The target was YqfC, a sporulation protein from Eubacteriales. Its binding site lay mostly on beta strands and their adjoining loops, and the binder was an 80-residue miniprotein that faced it with its second and third helices.

Target sequence: MKKNKTKNILIKSIKKGLTEGIELPNEIVLNIPLITIIGKNKIVIENFKNIVQYSNENIKVNTSCGIFEIVGKSLFLKELNKNKILIKGILKQFEFM

Starting binder: MKELKERLEKALEKLEALVKNSKDSKELREQYENFSRLYEMYSRKSPEAGEADLNEIFFHARKLFQIKEIMRKQGIEVDD

Here is the predicted structure of the unmutated complex.
Amino acid sequence: MKKNKTKNILIKSIKKGLTEGIELPNEIVLNIPLITIIGKNKIVIENFKNIVQYSNENIKVNTSCGIFEIVGKSLFLKELNKNKILIKGILKQFEFM
Amino acid sequence: MKELKERLEKALEKLEALVKNSKDSKELREQYENFSRLYEMYSRKSPEAGEADLNEIFFHARKLFQIKEIMRKQGIEVDD
């Protein structure tokens, strides 16, 4: 049952295991996060959605691939724009939650 | 903490004026680094303790990027 007009196809494509949320042809999440770790003191995250937790020991960033968690010491957000974050500090651990 | 926020805001105002009116790359780098240093000090305050506003942190982080990009287009590079 995949027939549909353009809007109905987009809505119907939402199924268990499909892209989450409302699926749109040009709005399917095309912005895969690019995460660049530079030494042990800088992380650049591109194509993020929003920051969900911020402290000098723990920063969590929402992305299309899940929440990316950064654990460290003296972390701070050095630069920010709509789709790029530069974090500096002493980096100890990172993972997708 | 009020003193640090006031110094941060004054440093930003000075830097924004210099970016618009100056071709002195050495002075621009020095003022960018001064702004960046004050922002780093400010951002290390805990938002949960009410010492720093998270919105202020995001605002100044955006300014750092924005001004860095303007300076880069003028041929002036700064390190992160």

Nothing was tested at the bench, so all structures and binding effects here are computed predictions. Each design was made by editing the best binder so far, called the template, and was compared with it.

## Design 1: Ile57Asp

In the binder's third helix, Ile57 packed against target Tyr54. Replacing it with aspartate made predicted binding far weaker. The model could not place this binder reliably, probably because a short, charged side chain made a poor partner for the aromatic ring.

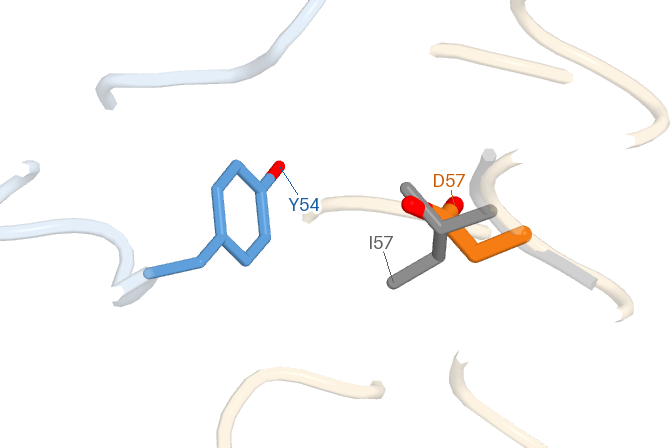
Ile57Asp is overlaid on the template's pose near target Tyr54, with the old side chain gray, the new one orange and the target blue. Throughout, dashed lines are the polar contacts of just the one model drawn; only those that persist from model to model count as bonds in the text.

## Design 2: Lys45Gly and Leu54Ala

Binder Lys45, in the second helix, grazed target Asn56, while binder Leu54, in the third, rested on target Tyr54. The design scored below the template. Ala54 had no lasting contact with the target, suggesting it was too short, although glycine may also have loosened the second helix.

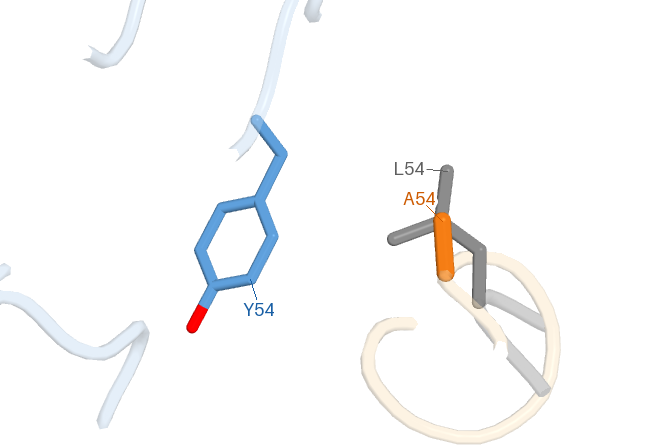
Leu54Ala is shown beside target Tyr54.

## Design 3: Leu54Val

Binder Leu54, which packed on target Tyr54, was now edited alone. Valine was predicted to be deleterious. It lost steady contact with the target, and although binder Phe58 picked up the tyrosine, packing was lost elsewhere. Being hydrophobic was apparently insufficient without leucine's reach.

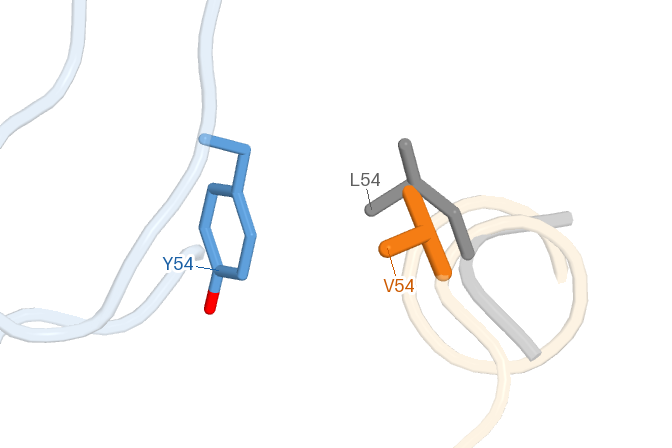
Leu54Val is shown beside target Tyr54.

## Design 4: Phe65Met and Lys68Asn

Further along the third helix, binder Phe65 lay against target Glu79 and Asn81, and binder Lys68 formed a salt bridge with that glutamate. The edited pair came out far behind in the prediction. Met65 kept both partners and added target Lys84, but Asn68 hardly reached Glu79. Losing the charge pair, the flat ring or both could have been responsible.

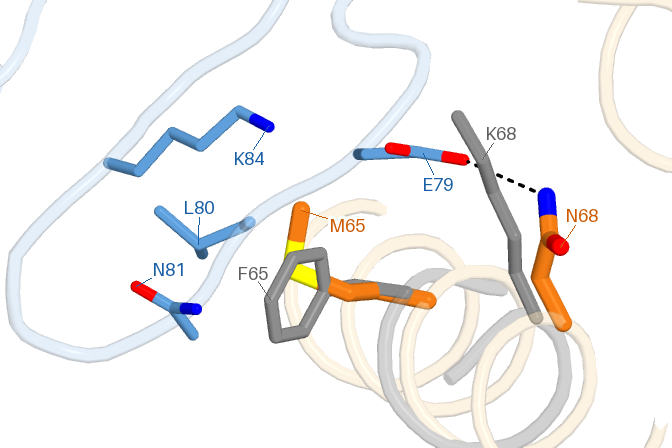
Phe65Met and Lys68Asn are shown with target Glu79, Leu80, Asn81 and Lys84.

## Design 5: Leu54Met and Arg62Asn

Binder Leu54 contacted target Tyr54, and binder Arg62, also in the third helix, leaned on target Leu80. Together the edits were predicted to be about neutral, and the template was retained. Met54 preserved the tyrosine contact, consistent with a need for length, while Asn62 exchanged packing for a hydrogen bond to the Leu80 backbone.

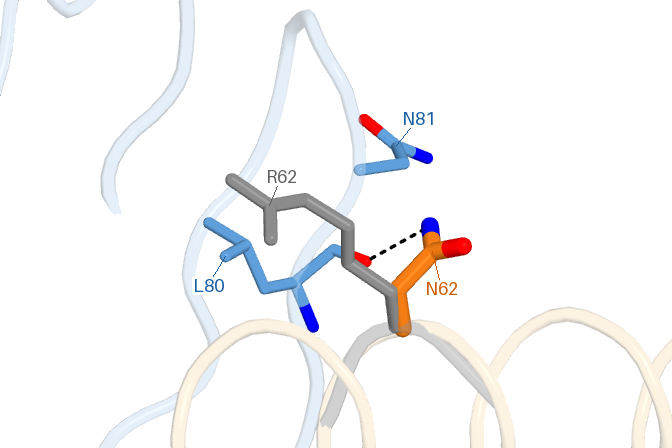
Arg62Asn is shown with target Leu80 and Asn81.

## Design 6: Arg44Ile and Phe65Tyr

Binder Arg44, in the second helix, packed on target Ser74, and binder Phe65 on target Glu79 and Asn81. Predicted binding was stronger, and both edits entered the template. Ile44 settled against target Phe76, while Tyr65 kept the ring's contacts and added a hydrogen bond to Asn81. Both plausibly matched their partners better, but their contributions could not be separated.

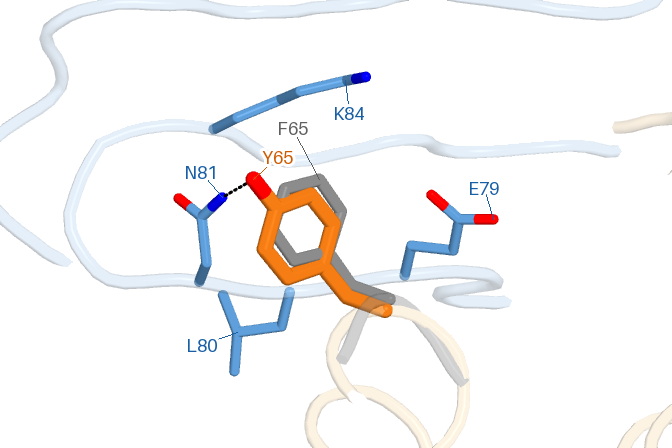
Phe65Tyr is shown with target Glu79, Leu80, Asn81 and Lys84.

## Design 7: Ile44Arg and Tyr65Gln

In the new template, binder Ile44 touched target Phe76, and binder Tyr65 engaged target Glu79 and Asn81. This design scored far below it. Arg44 still packed on Phe76, but Gln65 only skimmed target residues 79 to 81. Since the design differed from the starting binder only at position 65, the missing ring probably explained part of the drop.

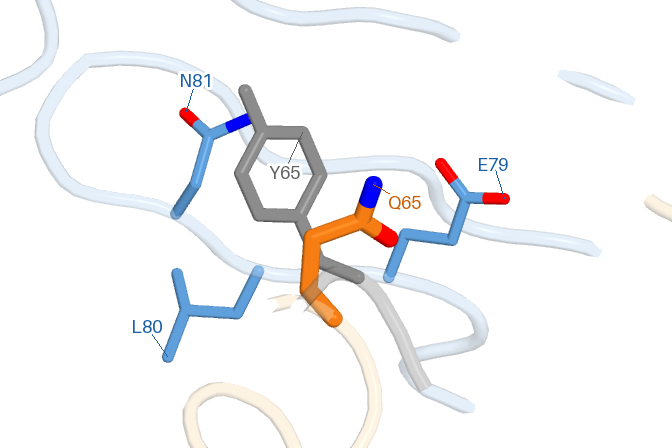
Tyr65Gln is shown with target Glu79, Leu80 and Asn81.

## Design 8: Glu40Leu and Ser43Ala

Binder Glu40 and Ser43, in the second helix, both packed on target Phe76, and Ser43 made a backbone hydrogen bond with target Asn56. The design was predicted to bind much more weakly. Yet the new residues kept all these interactions, and only binder Tyr39's packing on Phe76 disappeared. The contacts did little to explain so large a loss.

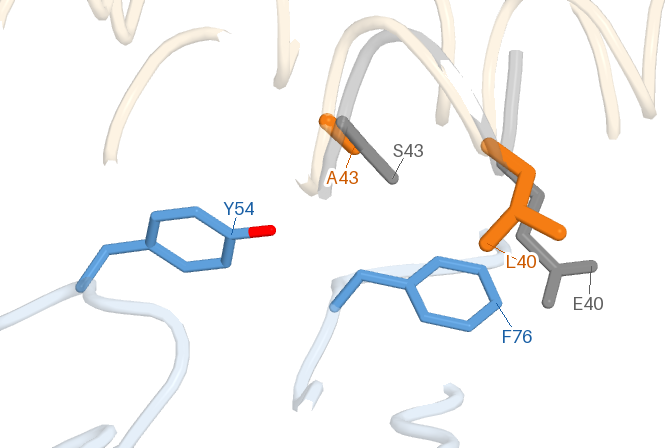
Ser43Ala and Glu40Leu are shown with target Tyr54 and Phe76.

## Design 9: Leu64Trp

Binder Leu64, in the third helix, lay against target Lys78. Tryptophan here was predicted to be strongly deleterious. It touched both Lys78 and target Phe76, while binder Tyr39 lost its hold on Phe76. The bulky indole may have crowded the space between the two helices and the target.

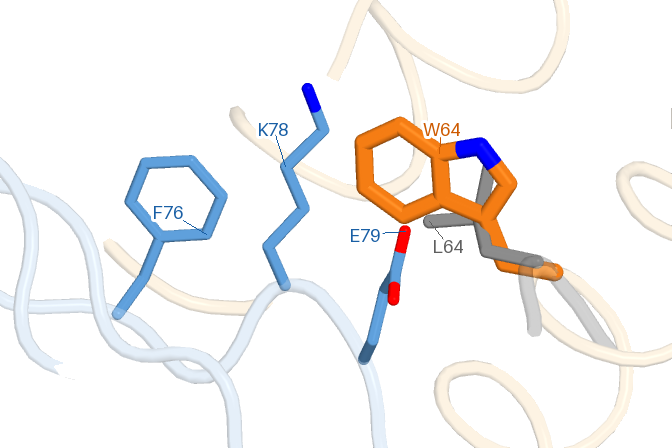
Leu64Trp is shown with target Phe76, Lys78 and Glu79.

## Design 10: Pro47Phe

Binder Pro47, at the far end of the second helix, touched target Asn56. With phenylalanine there, the design came out ahead in the prediction and became the template. Phe47 spread across target Tyr54, Ser55 and Asn56, and binder Ser43 gained a hydrogen bond to Tyr54. The broad ring likely covered enough surface to outweigh lost contacts between the helix and target Phe76.

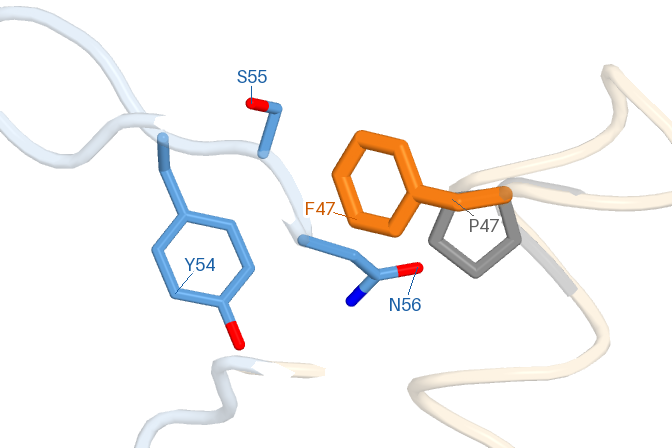
Pro47Phe is shown with target Tyr54, Ser55 and Asn56.

## Design 11: Leu54Ile and Ala61Met

Binder Leu54 met target Tyr54, while binder Ala61, in the third helix, nestled against target Leu77 and Glu79 and shared a backbone hydrogen bond with target Leu80. Predicted binding fell sharply. Ile54 scarcely reached the tyrosine. Met61 touched more of the strand but lost the backbone bond, and binder Ile57 and Phe58 each lost packing. Methionine may have wedged the helix away, though isoleucine could have shared the blame.

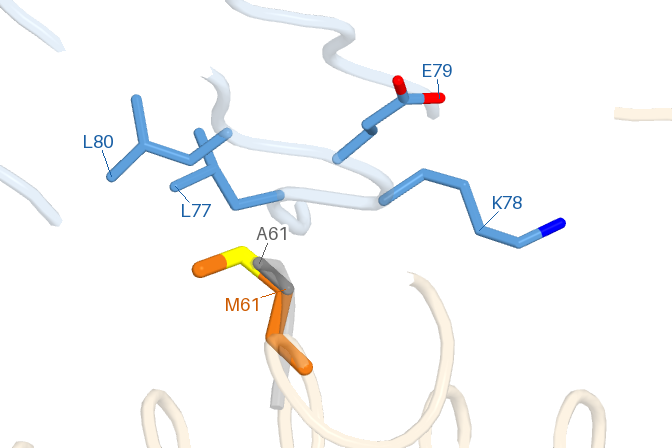
Ala61Met is shown with target Leu77, Lys78, Glu79 and Leu80.

## Design 12: Phe47Lys and Tyr65Phe

Binder Phe47 covered target Tyr54, Ser55 and Asn56, and binder Tyr65 packed on target Glu79 and Asn81. The design was predicted to bind more weakly. Both positions kept their partners, and Lys47 added hydrogen bonds to target Tyr54, Asn56 and the Leu75 backbone. The contacts did not explain the decline, although burying a charge or removing the hydroxyl may have carried a cost.

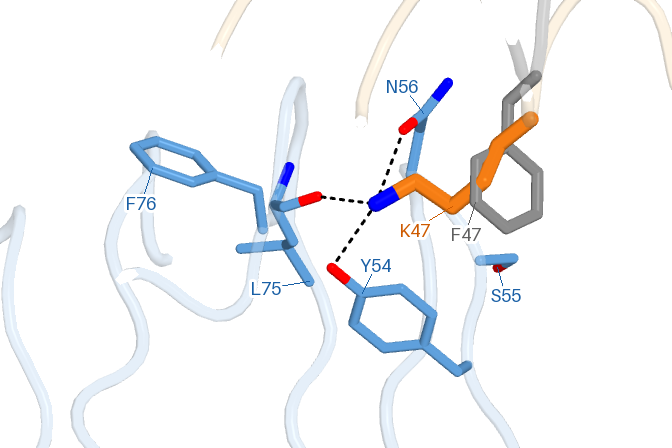
Phe47Lys is shown with target Tyr54, Ser55, Asn56, Leu75 and Phe76.

## Design 13: Ser43Asn and Ala61His

Binder Ser43 hydrogen-bonded to target Tyr54, and binder Ala61 sat close against target Leu77, Glu79 and Leu80. The design scored far below the template. No dependable pose emerged, so its contacts were unknown. Histidine may have been too large for position 61, as methionine had seemed, but neither was tried alone.

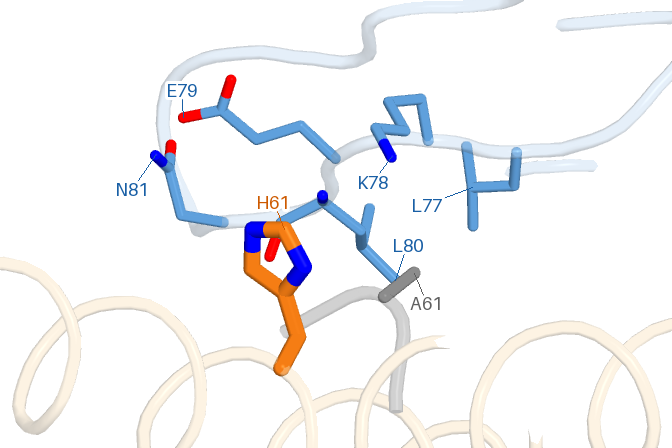
Ala61His is shown with target residues Leu77 through Asn81.

## Design 14: Tyr39His and Gln74Arg

Binder Tyr39, in the second helix, packed on target Leu77 and hydrogen-bonded to its backbone, whereas binder Gln74, in the third, had no stable target contact. These edits were predicted to be beneficial and were carried forward. His39 kept the hydrogen bond and packed on target Phe76, while binder Ser43 shifted from target Tyr54 to Asn56 and Phe76. The smaller ring may have fitted better, but Arg74, though still out of contact, could have helped indirectly.

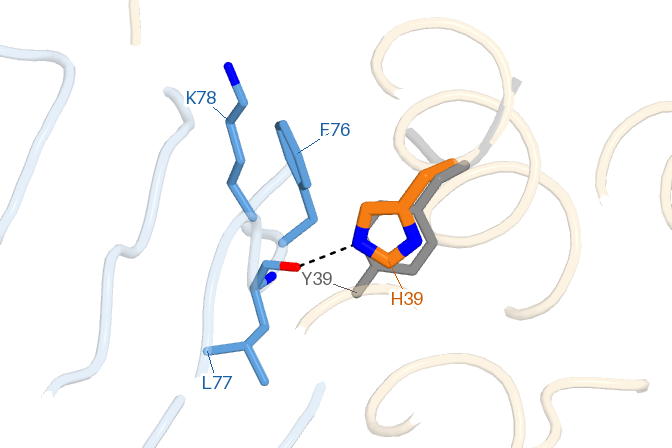
Tyr39His is shown with target Phe76, Leu77 and Lys78.

## Design 15: Ser36Asp and Leu64Arg

Both original binder residues addressed target Lys78, Ser36 through a hydrogen bond from the second helix and Leu64 through packing. Predicted binding was weaker than the template's. Asp36 formed a salt bridge with Lys78, and Arg64 another with target Glu79. However, Arg64 also brought positive charge close to Lys78, and this repulsion may have outweighed the gains.

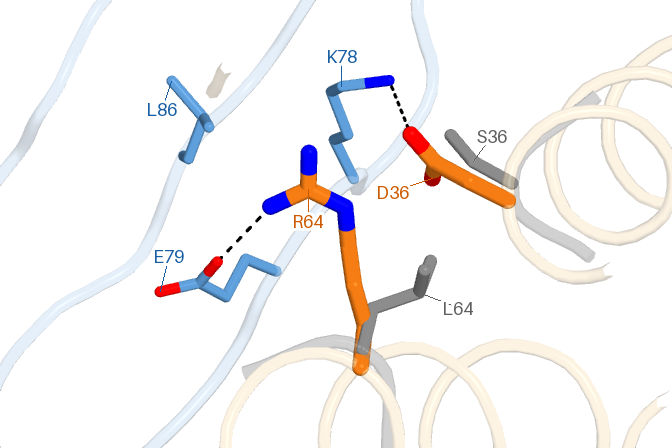
Leu64Arg and Ser36Asp are shown with target Lys78, Glu79 and Leu86.

## Design 16: Asp79Asn

Binder Asp79, in the terminal loop, only brushed target Lys78. Asparagine left predicted binding essentially unchanged and was not adopted. Asn79 made a backbone hydrogen bond with Lys78, but the side chain at this peripheral position seemed to matter little.

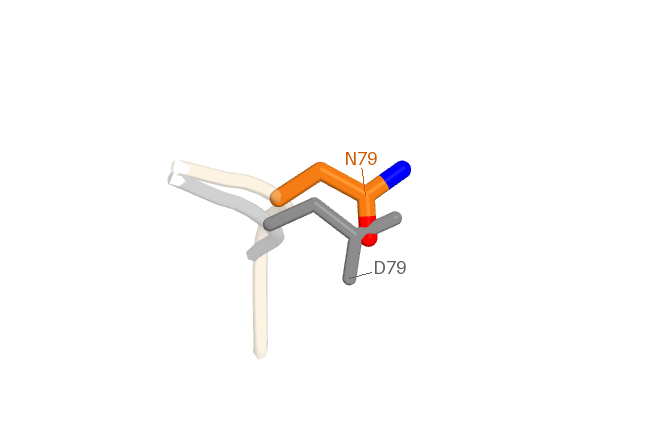
Asp79Asn is shown with no target residue near enough to draw.

## The final binder

Design 14 was the best overall, carrying Tyr39His, Arg44Ile, Pro47Phe, Phe65Tyr and Gln74Arg. Its interface was modelled with confidence, and it was predicted to bind far more tightly than the starting binder.

Final binder: MKELKERLEKALEKLEALVKNSKDSKELREQYENFSRLHEMYSIKSFEAGEADLNEIFFHARKLYQIKEIMRKRGIEVDD

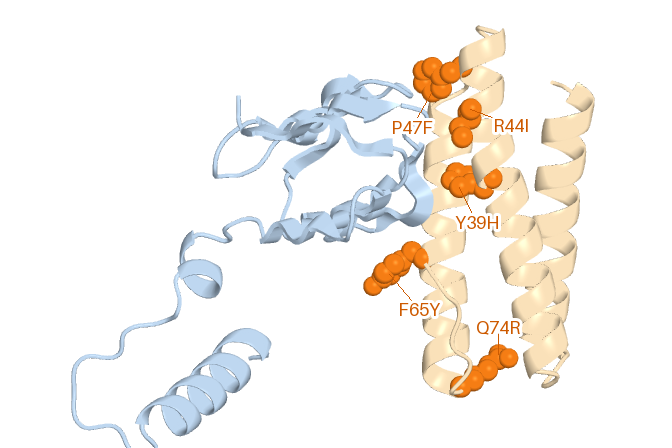
The final complex is shown with the target pale blue, the binder pale orange and the changed side chains as orange spheres.

## What the target wanted

The predictions favored hydrophobic cover around target Tyr54, supplied by phenylalanine at binder position 47, leucine or possibly methionine at 54, and isoleucine at 57. The unedited binder Phe58 extended this patch to target Ile51, Leu77 and Leu80.

Along the strand from target Phe76 to Asn81, the favored binder had a hydrogen-bonding ring at 39, a small alanine at 61, leucine at 64, an aromatic ring at 65, and Lys68 paired with target Glu79. Binder Ser36 bonded to target Lys78, while Glu40 and Ser43 rested on Phe76.

The clearest things to avoid, each tested alone, were aspartate at binder position 57, a short valine at 54 and a bulky tryptophan at 64. Paired edits also argued against enlarging Ala61, removing the ring at 65, placing positive charge at 47 or 64, or making both 40 and 43 nonpolar. Extra hydrogen bonds and salt bridges did not by themselves ensure stronger predicted binding.